Interviewer: The target is the chromosomal replication initiator protein DnaA from Pseudomonadota: MAKSVVSIASEIDGFMKKETMTVWTLPWSQLYVVADRERIKEAFQNDLRSALKAQALEITYGTNAVTIHRDSIFQPREWKP

The starting antibody Fv is: VH: QVQLQESGPGLVKPSETLSLTCTVSGFSMKEYYLHWVRQAPGKGLEWLGVIYPLGTTYYNTPFTSRLTISVDTSKNQFSLKLSSVTAADTAVYYCARESDETIDHWGQGTLVTVSS VL: EIVLTQSPDFQSVTPKEKVTITCRASQSVEIFVHWYQQKPDQSPKLLIKHASKLMSGIPSRFSGSGSGTDFTLTINSLEAEDAATYYCQQDLTDDETFGQGTKLEIK

Here is the predicted structure of the unmutated complex.
Amino acid sequence: MAKSVVSIASEIDGFMKKETMTVWTLPWSQLYVVADRERIKEAFQNDLRSALKAQALEITYGTNAVTIHRDSIFQPREWKP
Amino acid sequence: QVQLQESGPGLVKPSETLSLTCTVSGFSMKEYYLHWVRQAPGKGLEWLGVIYPLGTTYYNTPFTSRLTISVDTSKNQFSLKLSSVTAADTAVYYCARESDETIDHWGQGTLVTVSS
Amino acid sequence: EIVLTQSPDFQSVTPKEKVTITCRASQSVEIFVHWYQQKPDQSPKLLIKHASKLMSGIPSRFSGSGSGTDFTLTINSLEAEDAATYYCQQDLTDDETFGQGTKLEIK
């Protein structure tokens, strides 16, 4: 029943590739579905972040939504006041 | 068959570090969350902490400064170190596996006595 | 920290009677309470997870209910082998906690 974070990260990577997404913003309810979990605690979030980094993905756990992106493809822009 | 077995010294001197190892078999440590729980003689269960497959840990708040949980997947082992022990740390120590979001298997427990 | 308070601390019970044990959380834990049985000199055994899901191999005389802050473990028609200490546990939060335990003895 329980998916490993490595398996979850692989499924996320595959889905984003299939949908040609470099940024995926999803509601929290969808993260519960993908993770197949009834609770997503801070320690789980940190462990999943580590698994996603192995796929060159970064995750941000916002209050409203969760965002997953391919960090390596974005051009940083300098702050210009 | 899922098995967890605690091992380590049964006697530890005050102010020293309590060190225990849990050896697992019948499952992959890479797929399950692993807990330490203790029980002082005649008392209830006290959760100590958890280690996740990629090394993330979470410790019970009063123990955050003294407790370290670590894993060695090549040896099928995970460990507990509790520093600066006192008589209050005398307990049976259990390692346990979490599956399907709850602890489903426990080791036999090992008694550790803190005494001069 | 979420404190779980069980009632009663101890109960002496006649076989075949209905036994009710309660667990009250200091704040809502939704449905994330689990019940364990611990017989003397044994490791704990999971009976019920997520308030009401009876684990495989556990006799149907055990049941659980509740959500939020108030949870109940019920043993319908107590058997002699049910003499043990029972613990509730919450794991809604990363900082997990156990109740203090309820010891059942047979009269």

Designer: All structures and binding effects here are computed predictions, not measurements.

Interviewer: Numbering each chain sequentially, what does heavy-chain E31K/G55D do?

Designer: Predicted affinity increases, and this becomes the working design. Position 31 has no stable target contact before or after, and position 55 still only grazes target D47. The backbone of neighboring heavy-chain T56 gains a hydrogen bond to D47, which may help, but neither substitution can be credited alone.

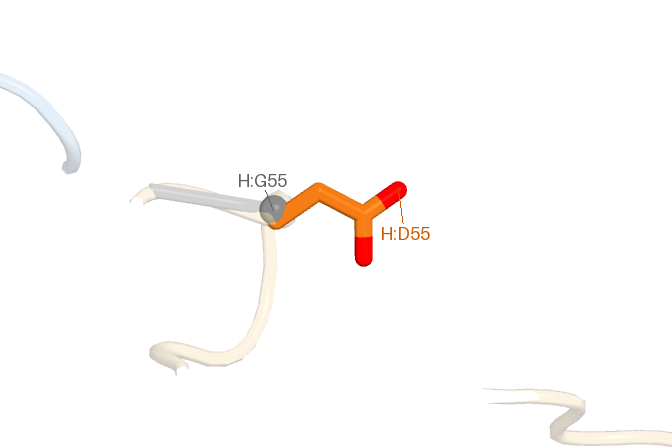
Heavy-chain G55D, old residue in gray and new in orange, with no target residue near enough to appear in blue. Each close-up shows one of several predicted models, with close polar atoms joined by dashes; the text counts only contacts that most of the models share.

Interviewer: What about heavy-chain T56R/D100W?

Designer: It severely underperforms in silico. T56 hydrogen-bonds to target D47, and D100 to the backbone of target A2. The variant has no reliable binding pose, and either bulky replacement could be responsible.

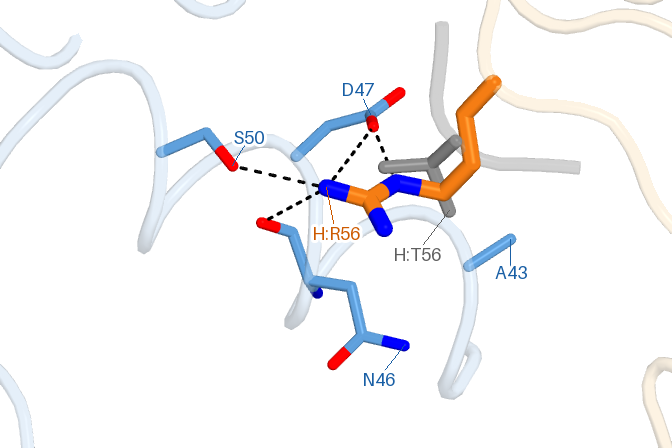
Heavy-chain T56R with target A43, N46, D47 and S50.

Interviewer: And light-chain T93N?

Designer: It is predicted to be advantageous and joins the working design. Both residues merely brush target K41, and heavy-chain Y58 loses its packing against target A43, so the contacts don't explain the gain.

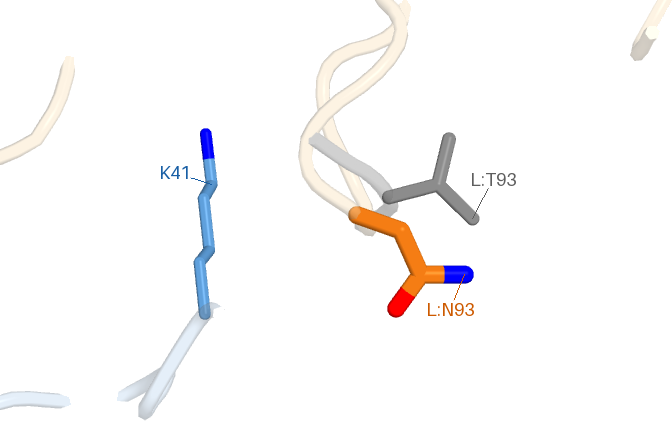
Light-chain T93N with target K41.

Interviewer: How does heavy-chain D100K with light-chain L92G fare?

Designer: Predicted affinity decreases sharply. K100 rests against target M1 instead of bonding to A2, while the G92 backbone bonds to target R39. Heavy-chain T56 and E101 lose some hydrogen bonding to target D47 and R39, respectively, and these losses may outweigh the new contacts.

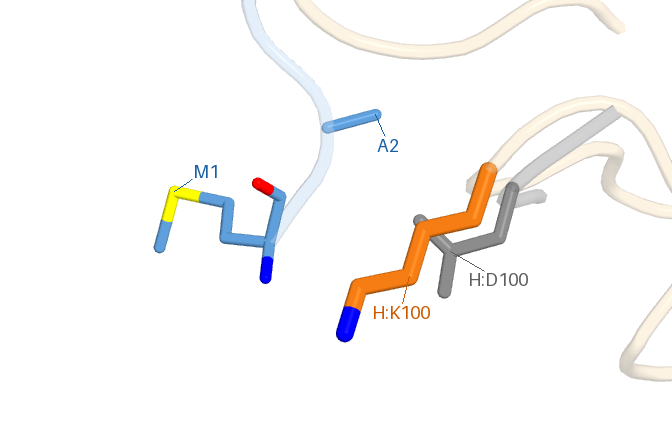
Heavy-chain D100K with target M1 and A2.

Interviewer: What happens with light-chain F32L?

Designer: It is predicted to be highly damaging. The phenylalanine lies against target loop residues E38 and R39, whereas the variant cannot be placed with confidence. Leucine is also hydrophobic, so the flat ring's shape probably matters.

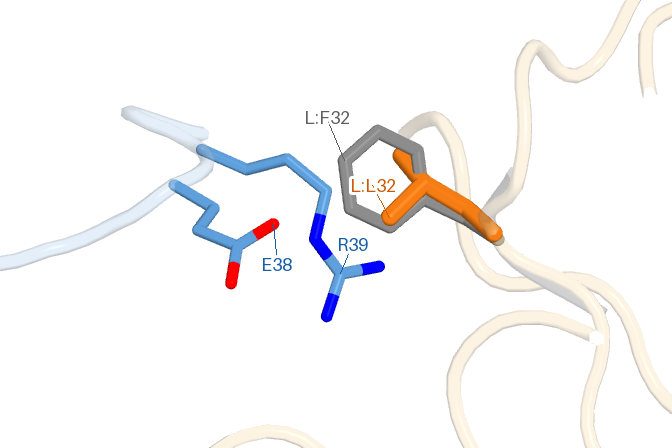
Light-chain F32L overlaid on the earlier pose, with target E38 and R39.

Interviewer: And heavy-chain Y33W?

Designer: This underperforms badly in silico. Tyrosine both packs against and hydrogen-bonds to target R37, and no dependable pose emerges with tryptophan. The larger ring, lacking the hydroxyl, may be a poor partner for that arginine.

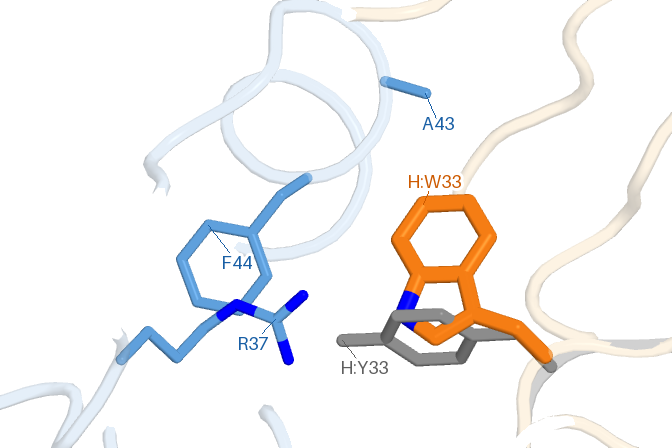
Heavy-chain Y33W overlaid on the earlier pose, with target R37, A43 and F44.

Interviewer: What does the heavy-chain T56V trial show?

Designer: Predicted affinity decreases. Valine has nearly threonine's shape, keeping the packing against target A43 and D47 and adding N46, but the position's hydrogen bonds to D47 vanish. That suggests the hydroxyl is what suits this aspartate.

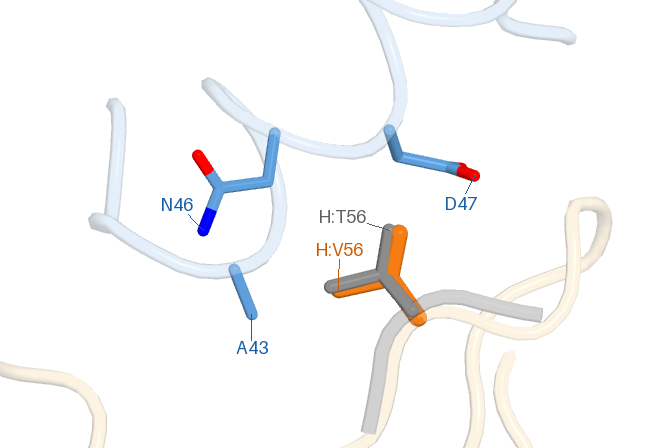
Heavy-chain T56V with target A43, N46 and D47.

Interviewer: How about light-chain D91Q?

Designer: The substitution is predicted to be very damaging. D91 forms a salt bridge with target R39, and its backbone bonds to R39 and K41. Neutral glutamine hardly reaches either. Light-chain L92 and N93 pick up hydrogen bonds to R39, but these apparently cannot replace the charge pair, and heavy-chain T56 and E101 lose bonds too.

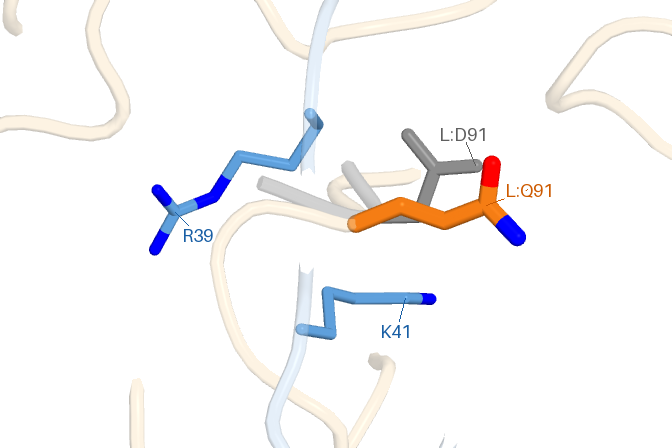
Light-chain D91Q with target R39 and K41.

Interviewer: And heavy-chain Y58S?

Designer: It underperforms the working design in silico. Tyrosine only skims target E42 and A43, and serine skims A43 alone. Such faint contacts offer little explanation.

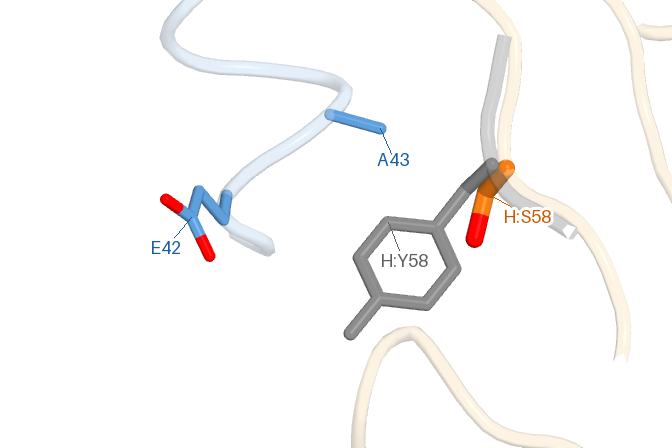
Heavy-chain Y58S with target E42 and A43.

Interviewer: What comes of heavy-chain P53S?

Designer: Predicted affinity decreases steeply. Proline scarcely meets target D47, yet the serine variant has no convincing pose. Proline's rigidity may shape the loop that presents heavy-chain Y52, L54 and T56 to the target helix.

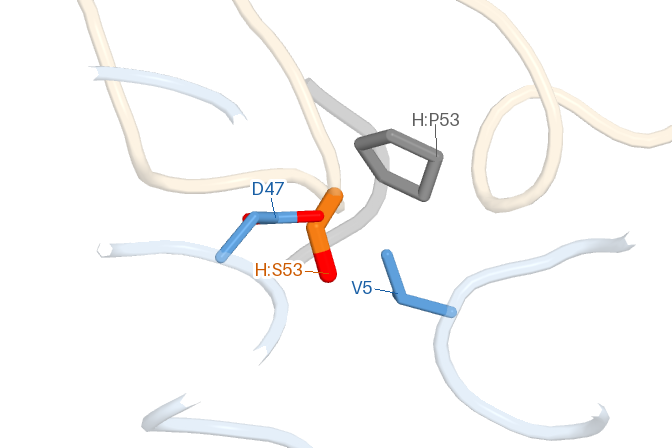
Heavy-chain P53S overlaid on the earlier pose, with target V5 and D47.

Interviewer: What about heavy-chain L54H/E101W?

Designer: Together they are predicted to be severely damaging. L54 nestles against target V5, D47, S50 and A51. E101 bonds to the backbone of target E38 and R39 and pairs with R39's charge. With both replaced, the pose is uncertain, and their effects cannot be separated.

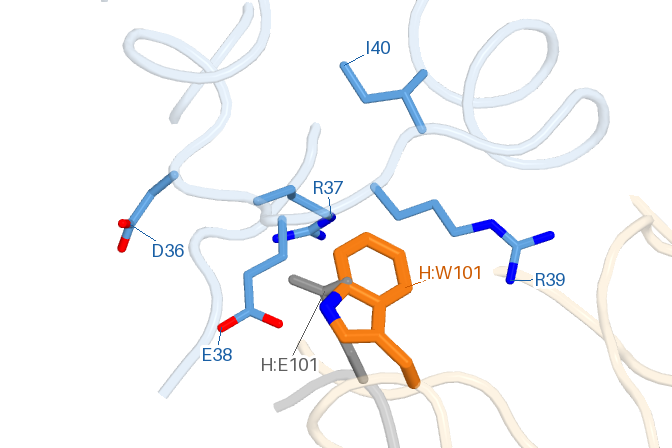
Heavy-chain E101W with target D36 through I40.

Interviewer: And heavy-chain L54S on its own?

Designer: In silico, it underperforms by a wide margin. Serine adds a hydrogen bond to target D47 but gives up leucine's packing against V5, S50 and A51. Heavy-chain Y33 also switches from target R37 to D47, and heavy-chain Y52 loses target F44. Hydrophobic bulk seems worth more here than an extra polar contact.

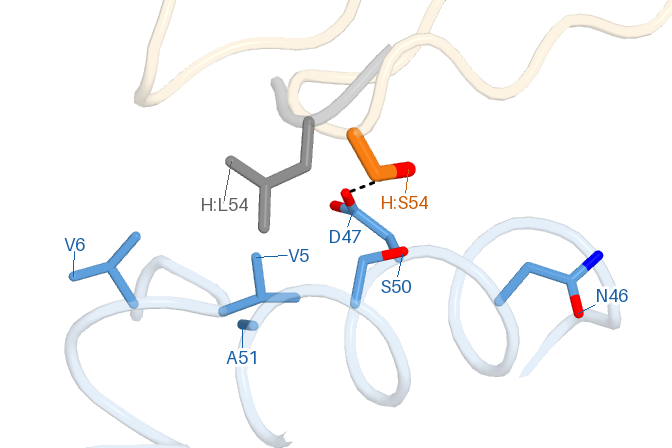
Heavy-chain L54S with target V5, D47, S50 and A51.

Interviewer: How does heavy-chain L54H do alongside light-chain D94G?

Designer: Predicted affinity decreases greatly. D94 hydrogen-bonds to the backbone of target E42 and A43, despite E42's like charge. Glycine has no side chain to do so, and histidine may disturb the leucine's packing site. With no trustworthy pose, and L54H again paired, the cause stays open.

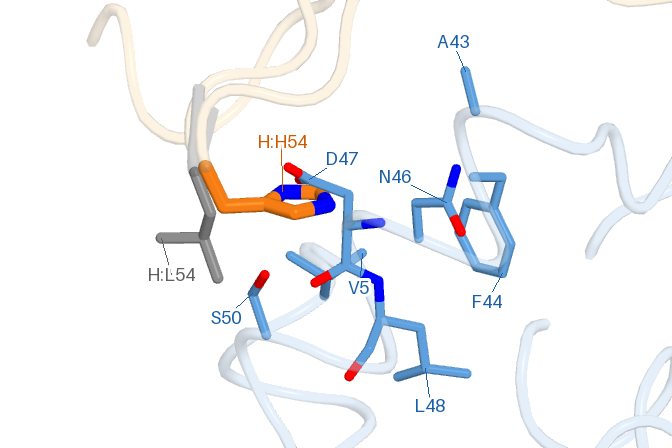
Heavy-chain L54H overlaid on the earlier pose, with target residues including V5, D47 and S50.

Interviewer: What does light-chain H50Y do?

Designer: It is predicted to be damaging. Histidine only brushes target E38 and R39, while tyrosine packs against E38, and heavy-chain E101 gains a salt bridge to target R37. However, the heavy-chain T56 backbone loses its bond to target D47, which may offset those gains.

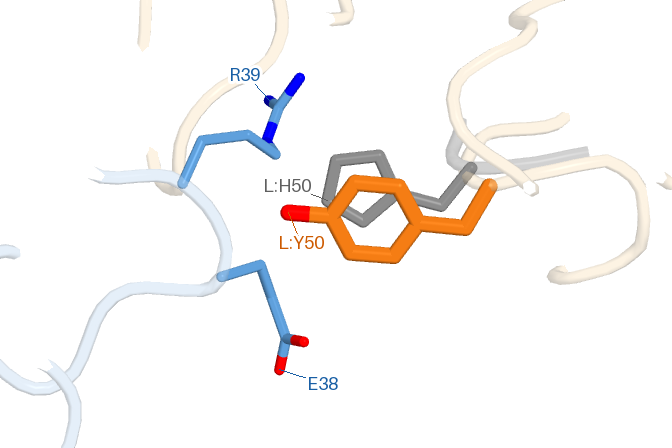
Light-chain H50Y with target E38 and R39.

Interviewer: And heavy-chain Y33E?

Designer: It outperforms the working design in silico and is carried forward. A salt bridge to target R37 replaces tyrosine's hydrogen bond and packing, and heavy-chain K31 now rests against target S4. Taken with Y33W, this suggests R37 favors an oxygen-bearing partner, especially a charged one, over aromatic bulk.

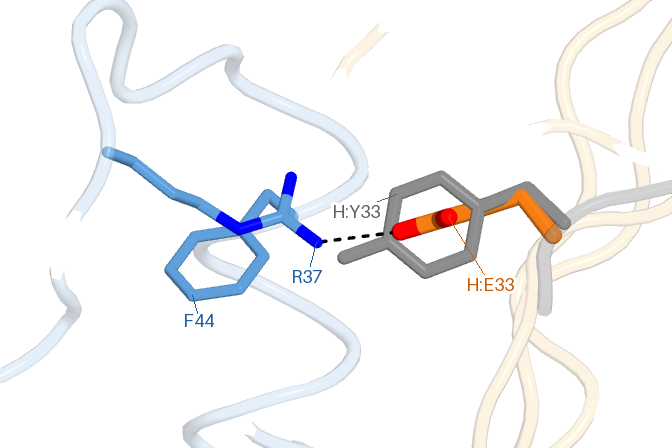
Heavy-chain Y33E with target R37 and F44.

Interviewer: How about light-chain E30D/L92K?

Designer: The pair is predicted to be tolerated, with no clear gain, and is not kept. Position 30 still lacks a stable contact, and position 92 remains at the fringe of target R39 and K41. Heavy-chain Y58 regains packing against target A43, without evident benefit.

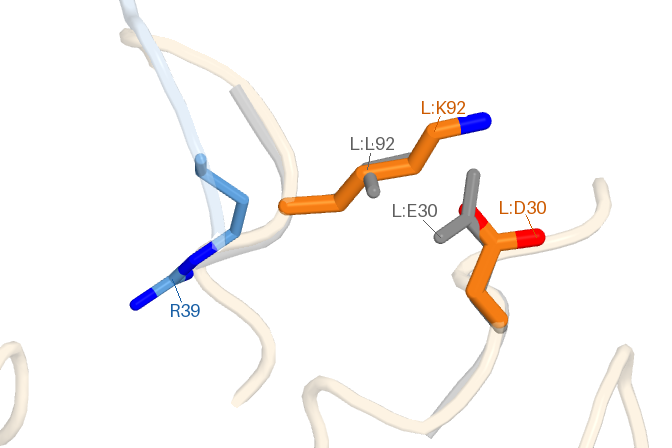
Light-chain E30D/L92K with target R39.

Interviewer: What happens with heavy-chain D55A?

Designer: Predicted affinity is essentially unchanged, so D55 stays. Both residues only graze target D47, suggesting the charge is dispensable. Heavy-chain D100 loses its bond to target A2 at little apparent cost.

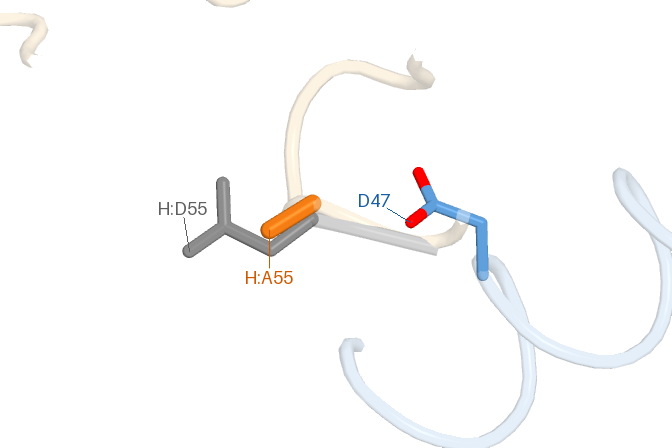
Heavy-chain D55A with target D47.

Interviewer: Which design comes out best overall?

Designer: The one with heavy-chain E31K/Y33E/G55D and light-chain T93N. It far outperforms the start in silico, with a confidently modelled interface.

Its sequence is: VH: QVQLQESGPGLVKPSETLSLTCTVSGFSMKKYELHWVRQAPGKGLEWLGVIYPLDTTYYNTPFTSRLTISVDTSKNQFSLKLSSVTAADTAVYYCARESDETIDHWGQGTLVTVSS VL: EIVLTQSPDFQSVTPKEKVTITCRASQSVEIFVHWYQQKPDQSPKLLIKHASKLMSGIPSRFSGSGSGTDFTLTINSLEAEDAATYYCQQDLNDDETFGQGTKLEIK

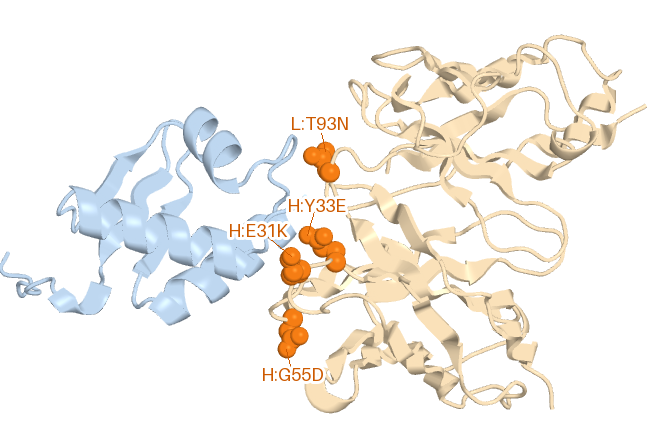
The final complex, with the target pale blue, the binder pale orange and the substituted side chains as orange spheres.

Interviewer: So what does this target want from a binder?

Designer: The predictions favor acidic side chains facing its loop's basic residues: heavy-chain E33 for target R37, heavy-chain E101 and light-chain D91 for target R39, and light-chain E96 for target K41. They also favor a flat ring at light-chain 32 against that loop.

Along the target helix around D47, they favor hydrophobic leucine at heavy-chain 54 and threonine's hydroxyl at heavy-chain 56, probably positioned by heavy-chain P53. Heavy-chain Y52 adds aromatic packing, and light-chain D94 bonds to the helix backbone. No trial isolates those two, heavy-chain E101 or light-chain E96, so their roles rest on modelled contacts.

The predictions argue against neutralizing light-chain D91, removing the rings of light-chain F32 or heavy-chain Y58, making heavy-chain 54 small and polar, or enlarging the rings at heavy-chain 33 and light-chain 50. Added contacts seem a poor trade when they cost the existing hydrogen bonds to target D47.